# Designing a minibinder against a cyanobacterial SCP domain protein

Our target was an SCP domain-containing protein from Cyanobacteriota.

Target sequence: MMFRSVDQLNQFLQSQQSSFGRRFSPQLNVGTQPNVLPVQPQSSSPAPLAVAPQPAPVQAAPNPAFGTFEQQVFDLTNQQRIQQGLLPLSLNLSLNDVAEKHSQDMATQNYFSHQGLDGSQPWDRMRVQGYSYSRAAENIAFGQPTPQDVVTAWMNSPGHRQNILDPNLKEIGVGYYNGYWTQDFGTAMQLA

Starting binder sequence: MTLEELEPEARRQFEEFDREFQNSPEYKEFRRRRGGRRFYMIGSILFTSDGRYYFNYVFYDRDI

Computed backbone of the complex, before any changes:
């Protein structure tokens, strides 16, 4: 089965109809028009808030695999889950590696997709990193200047919100590189 | 249906959708501009061992 639930089928059919977001999921139609949101004419202010909060030590070294922005996305994601009565996600190093490498790949190769240029899907990249999943999800974003902006944008998009608030996901990895944000979620497979 | 039986089908369908996304006017404009600060995009995907999956992308021009 594709075995699609009615909801899954509707989401799939809407994702197949056109180029994106503004018109294609029941959830996307509700939250997919940020350009018409009545309270956000300046949420994308040109203020240069992308400056790292610790500039002195960071400029001498490459960004670590889990930097300040990744930590803030992790914390903000778990705040959203706790507000909904869910258990917080545990940070997983293999998922961090997957998420960081995907953000770096999208940035350095100038593309935006869940699919890597090598044809890999998020679950393929998880498997390569030794993460055996029974459930896997990914959220990606480009252009949001701060952790709060990106988590807010995901939470205002029903499909992305569904990943953050999925009670059956247990672990998360976070990546950030040059304006590209990645959350990789998983639940480890229980081998009998 | 097992995860092994569902993954190839989910992959085929996502690859078709992603190809259509890559050919969209919005994404072509993003590529031509080299991702300047004007564009916001978000995307999501879910895949479960019981064979449920979905994916979407949201694109908007930040100057609007």
């Amino acid at each position: 089965m594709m075995f699609r639930s009615v909801d899954q089928l509707n989401q799939f059919l809407q994702s197949q109809q056109s180029s994106f977001g503004r018109r294609f999921s029941p959830q996307l139609n509700v939250g997919t028009q940020p350009n018409v949101l009545p309270v956000q004419p300046q949420s994308s202010s040109p203020a240069p808030l992308a400056v790292a909060p610790q500039p002195a030590p960071v400029q001498a070294a490459p960004n670590p695999a889990f930097g300040t922005f990744e930590q803030q996305v992790f914390d903000l994601t778990n705040q959203q889950r706790i507000q909904q009565g869910l258990l917080p996600l545990s940070l997983n190093l293999s998922l961090n590696d997957v998420a960081e490498k995907h953000s770096q790949d999208m940035a350095t190769q100038n593309y935006f997709s869940h699919q890597g240029l090598d044809g890999s899907q998020p679950w393929d990249r998880m498997r390569v990193q030794g993460y055996s999943y029974s459930r896997a999800a990914e959220n990606i974003a480009f252009g949001q200047p701060t952790p709060q902006d990106v988590v807010t944008a995901w939470m205002n998009s029903p499909g992305h919100r569904q990943n953050i608030l999925d009670p059956n996901l247990k672990e998360i990895g976070v990546g950030y590189y040059n304006g590209y944000w990645t959350q990789d979620f998983g639940t480890a497979m229980q081998l009998a | 249906m097992t995860l092994e039986e569902l993954e190839p089908e989910a992959r085929r369908q996502f690859e078709e959708f992603d190809r259509e996304f890559q050919n969209s006017p919005e994404y072509k404009e993003f590529r031509r501009r080299r991702g300047g600060r004007r564009f916001y995009m978000i995307g999501s995907i879910l895949f479960t061992s019981d064979g449920r999956y979905y994916f979407n992308y949201v694109f908007y021009d930040r100057d609007i």

Every structure and binding outcome here was computed, not measured.

## Along the strands and the first helix

We began with V58P, in the binder's second strand, where valine only grazed the target's S157 and H160. The variant ranked worse than the start, which remained the parent sequence. Proline found no lasting contact, and the binder shifted. Lacking a backbone NH, proline probably disturbed the strand.

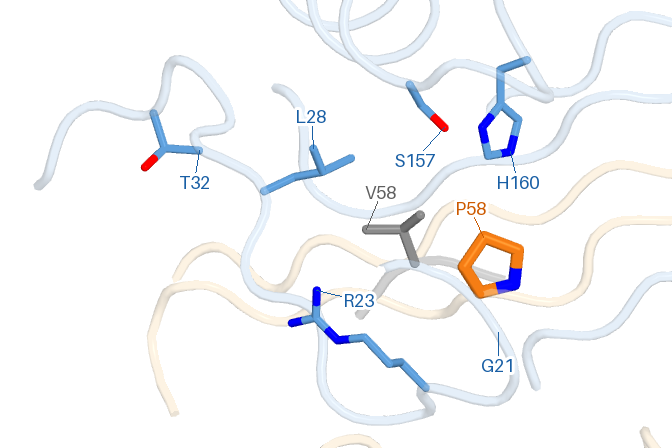
V58P near target S157 and H160, with the old side chain in gray, the new one in orange and target residues in blue. Throughout, dashed lines are the polar contacts of just the one model drawn; the text goes by what most predictions agree on, which may be fewer bonds.

The second trial was R11L/F59S. R11, on the binder's first helix, had formed a salt bridge with target D124, while F59, on the second strand, brushed target F20 and R22. Predicted binding was weaker. The variant could not be placed reliably on the target, so the loss of the salt bridge was only a plausible cause.

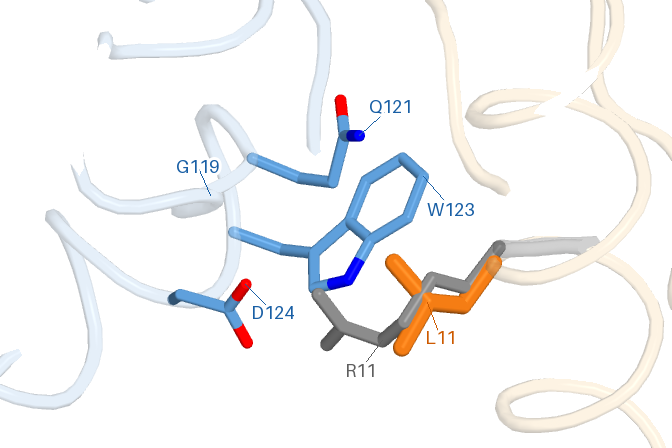
R11L laid onto the earlier pose, with target Q121, W123 and D124.

Next came T48S, at the end of the binder's first strand, where threonine rested against target R135. It ranked far better and became the parent sequence. Serine kept that packing and added a hydrogen bond to R135, and in the shifted pose binder D50 formed a salt bridge with the same arginine. Removing a methyl group may have let these polar groups line up.

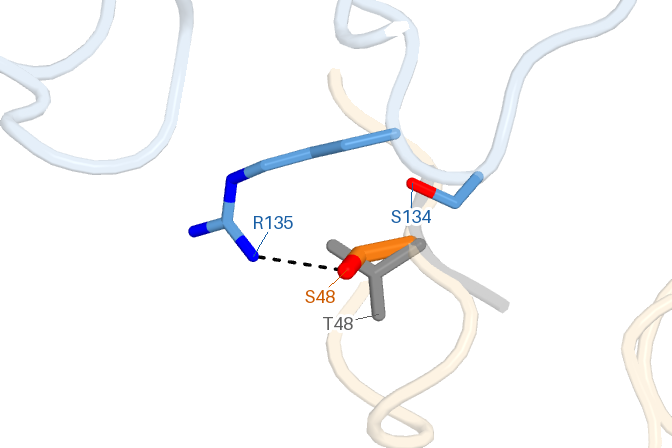
T48S beside target S134 and R135.

Earlier in that strand, G43A replaced a glycine whose backbone hydrogen-bonded to target I140 and H160. This substitution ranked worse and was dropped. Alanine kept both bonds and added packing against target F112, H114 and I140, so the contacts did not explain the result. The binder moved, perhaps because the methyl group needed room.

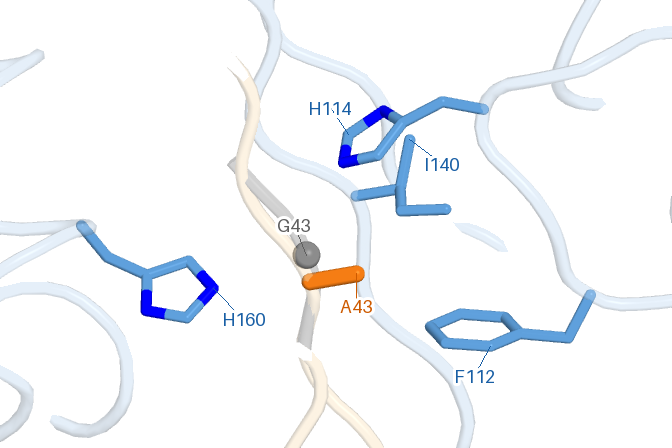
G43A among target F112, H114, I140 and H160.

## The aromatic contacts

The fifth trial was R34Y/Y54L. Binder R34, in a loop, lay at the fringe of target N110, and Y54, in the second strand, packed against target Q162 and N163 and hydrogen-bonded to the latter. Predicted binding was far weaker. Y34 made no stable contact, L54 lay against target F24 and G159, and binder F21 and Y27 lost their hold on target F112. Leucine's inability to bond to N163 may have mattered, though either substitution could have driven the rearrangement.

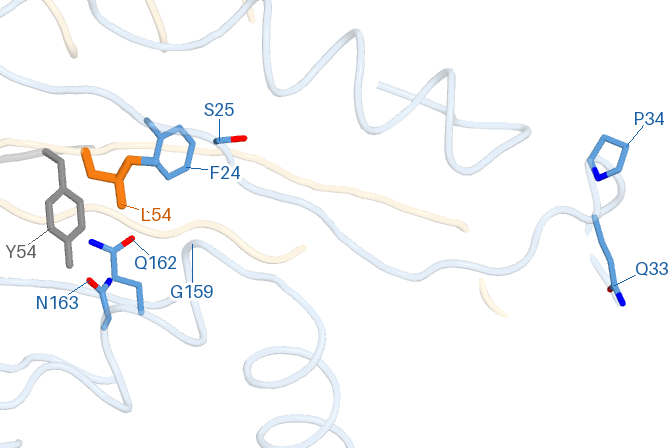
Y54L with target F24, G159, Q162 and N163.

Back on the first helix, F14L replaced a ring that lay across target H114, Q115 and Q121. The result ranked worse. Leucine still reached Q121 and picked up target W123, but left H114 and Q115 as the pose changed. A broad, flat side chain seemed to cover this patch better.

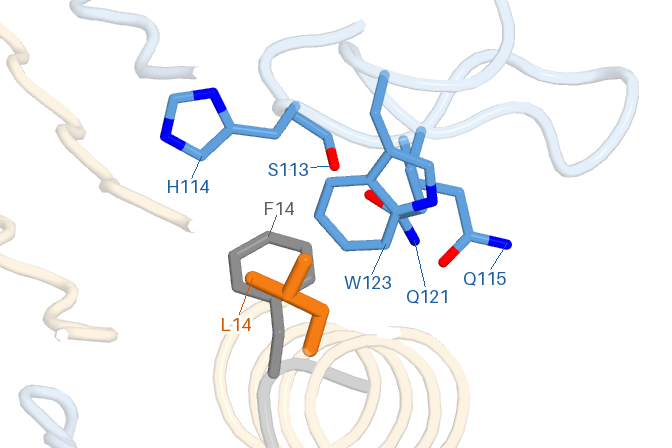
F14L with target H114, Q115, Q121 and W123.

Then we had M41F/Y57F. Binder M41, in the first strand, packed against target F112 and F142. Y57, in the second, lay along target F112, S113 and H114, hydrogen-bonding to S113 and the H114 backbone. Predicted binding weakened, leaving the T48S design as the parent sequence. Both phenylalanines kept the old packing partners, but F57 had no hydroxyl for those hydrogen bonds. That was the likelier cost, although extra bulk at position 41 could have contributed.

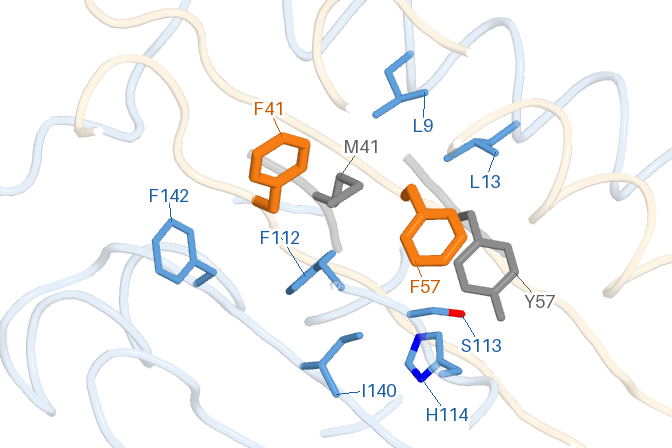
M41F/Y57F with target F112, S113, H114 and F142.

## The paired strand and the surface around target W123

The eighth trial, I45F/F47L, changed neighbors on one face of the binder's first strand. I45 touched target H114, P122, W123 and E138, and F47 touched target W123 and Y133. The pair ranked better, and both substitutions joined the parent sequence. F45 also reached target A137, L47 kept the same partners, and the backbone pairing held. On the binder's helix, R11 settled against W123, and E7 traded a hydrogen bond with W123 for one with Y133. Moving the ring along the strand may have improved the fit around the tryptophan.

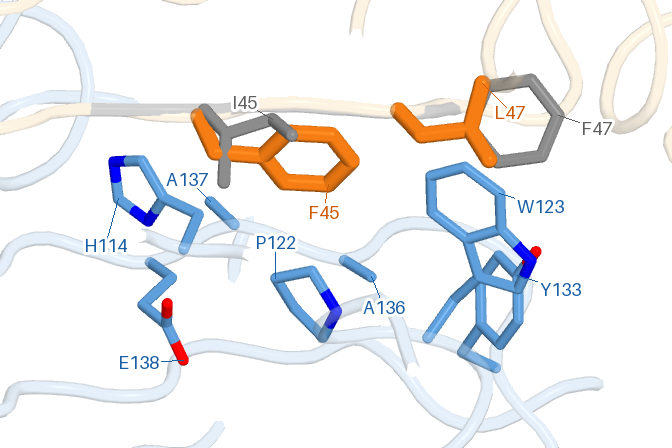
I45F/F47L with target H114, P122, W123, Y133 and A137.

F14M/L47K then altered the binder's ring over target H114, Q115 and Q121, together with its leucine against target W123 and Y133. Predicted binding became far weaker, and no trustworthy pose emerged. A charged lysine against aromatic rings may have been costly, as may the loss of F14, but we could not separate the two.

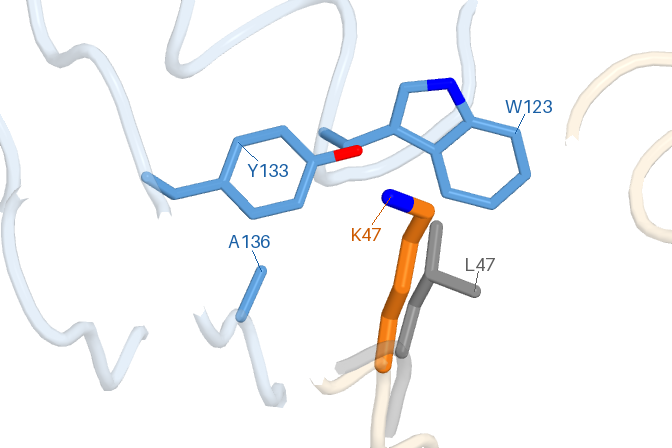
L47K laid onto the earlier pose, with target W123, Y133 and A136.

S44D fell in the middle of the first strand, where serine lay against target H160 and its backbone hydrogen-bonded to target H114 and H160. It ranked far worse. With no dependable complex to inspect, we could only infer that a larger, charged group fitted poorly where the two backbones ran so close.

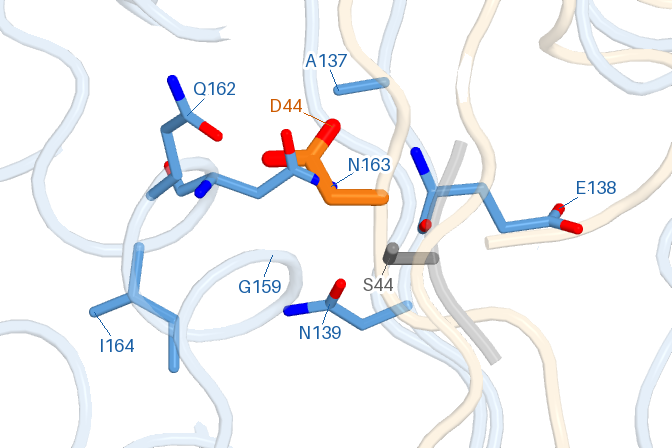
S44D laid onto the earlier pose, with target E138, N139, G159 and N163.

In the eleventh trial, E7R/L47F, binder E7 had packed against target W123, hydrogen-bonded to Y133 and formed a salt bridge with R127, while binder L47 touched the same two rings. The variant ranked worse than the parent sequence. F47 kept leucine's partners and R7 still met W123, but its positive charge now sat near R127. Repulsion probably hurt, and phenylalanines at both 45 and 47 may also have crowded each other.

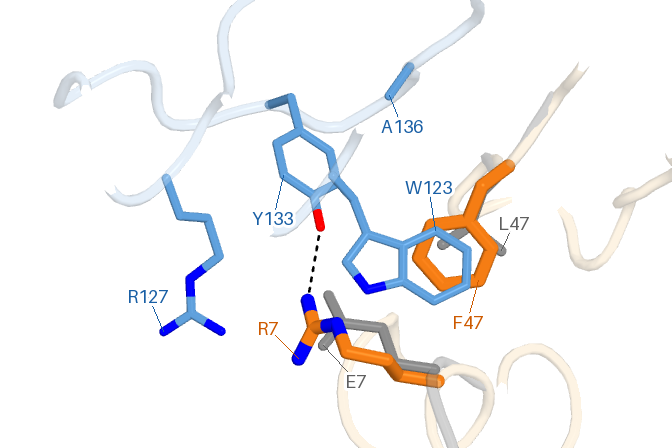
E7R/L47F, with the old binder laid onto the new pose beside target W123, R127 and Y133.

## The second strand and the helix face

F21L/Y60M came next. F21, on the binder's first helix, rested on target F112, and Y60, on the second strand, skimmed target A153. Predicted binding was weaker, so neither substitution was kept. In the altered pose, L21 met target F24 instead, and M60 had no consistent partner. Losing the aromatic contact with F112 seemed the more likely reason.

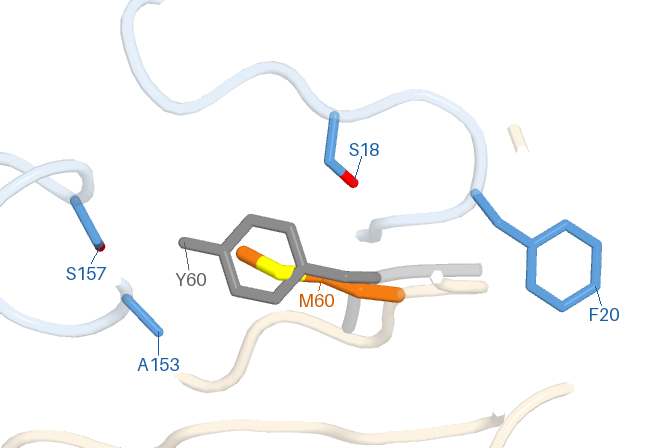
Y60M with target S18, F20, A153 and S157.

The thirteenth trial was F45H/Y54E. Binder F45 spanned target H114, P122, W123, A137 and E138, while Y54 packed against target Q162 and hydrogen-bonded to N163 and the G159 backbone. This pair ranked far worse. Histidine kept the backbone bonds but packed only against H114 and W123, glutamate hardly reached the target, and binder E7 and R11 came away from W123. Thinner packing and lost hydrogen bonds could both have contributed.

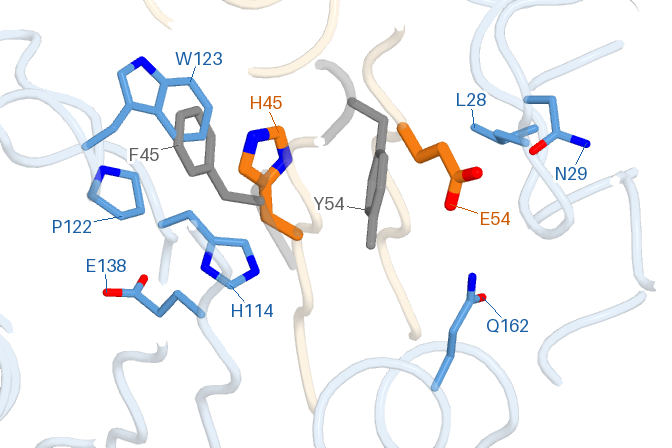
F45H/Y54E with target H114, P122, W123, E138 and Q162.

A10V/Y54R changed that same tyrosine, with its bonds to target G159 and N163, along with a helix alanine that scarcely reached target W123. Predicted binding was stronger, and this became the parent sequence. Valine packed against W123, while arginine preserved tyrosine's hydrogen bonds and added one to target Q162. As the pose adjusted, binder R11 bonded to the backbone of target G119, and binder F55 met target P26. The gain could have come from fuller packing, from arginine's long reach as a hydrogen-bond donor, or from both.

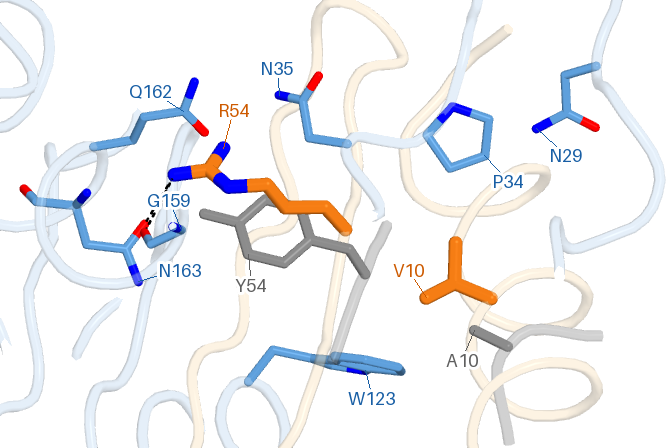
A10V/Y54R with target W123, G159, Q162 and N163.

V10D/F17A changed two residues on the binder's first helix, V10 against target W123 and F17 against target F24. It ranked far worse and was not carried forward. The binder's position was too uncertain to read contacts from. Placing a charge by the tryptophan and removing a large ring may have undermined the interface or the helix's own packing.

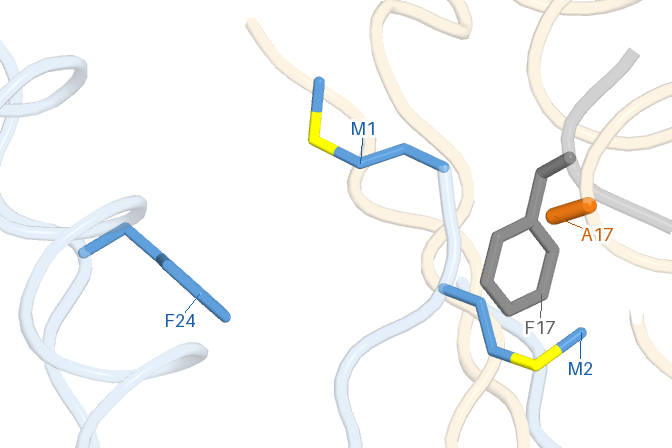
F17A laid onto the earlier pose, with target M1, M2 and F24.

## The whole interface

The best design came from the fourteenth trial and carried A10V/I45F/F47L/T48S/Y54R. It ranked far better than the start, and its interface was predicted with confidence.

Final binder sequence: MTLEELEPEVRRQFEEFDREFQNSPEYKEFRRRRGGRRFYMIGSFLLSSDGRYRFNYVFYDRDI

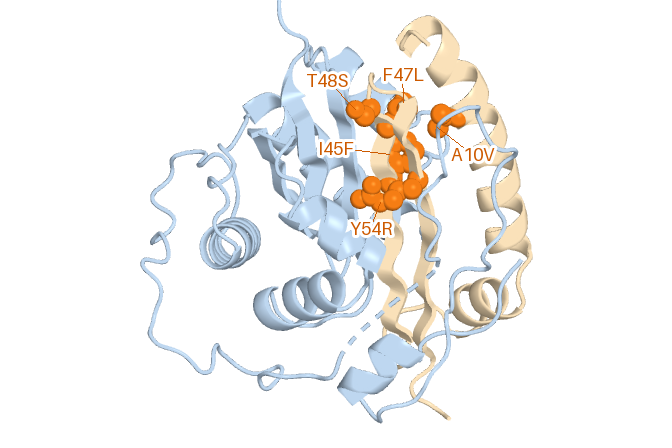
The final complex, with the target in pale blue, the binder in pale orange and side chains that differ from the start as orange spheres.

So what did this target want? The predictions favored a binder strand, from M41 to L47, paired backbone to backbone with target F142, I140, E138 and A136. Along it they favored glycine at 43, a small neutral serine at 44, and phenylalanine at 45 together with leucine at 47. Just beyond, binder S48 and D50 engaged target R135, and T48S was the only gain traceable to a single substitution.

Around that strand, the predictions favored nonpolar binder residues at 10, 45 and 47 against target W123, with binder E7 and R11 matching the charges of target R127 and D124. They also favored keeping the binder's rings at 14, 17 and 21, its tyrosine at 57, and a long hydrogen-bond donor at 54, though much of that evidence came from paired substitutions.

The changes to avoid, by these predictions, were proline in the second strand, added bulk at binder positions 43 and 44, charges at 10, 44 or 47, a positive residue facing target R127, and any loss of the hydrogen bonds made from binder positions 54 and 57.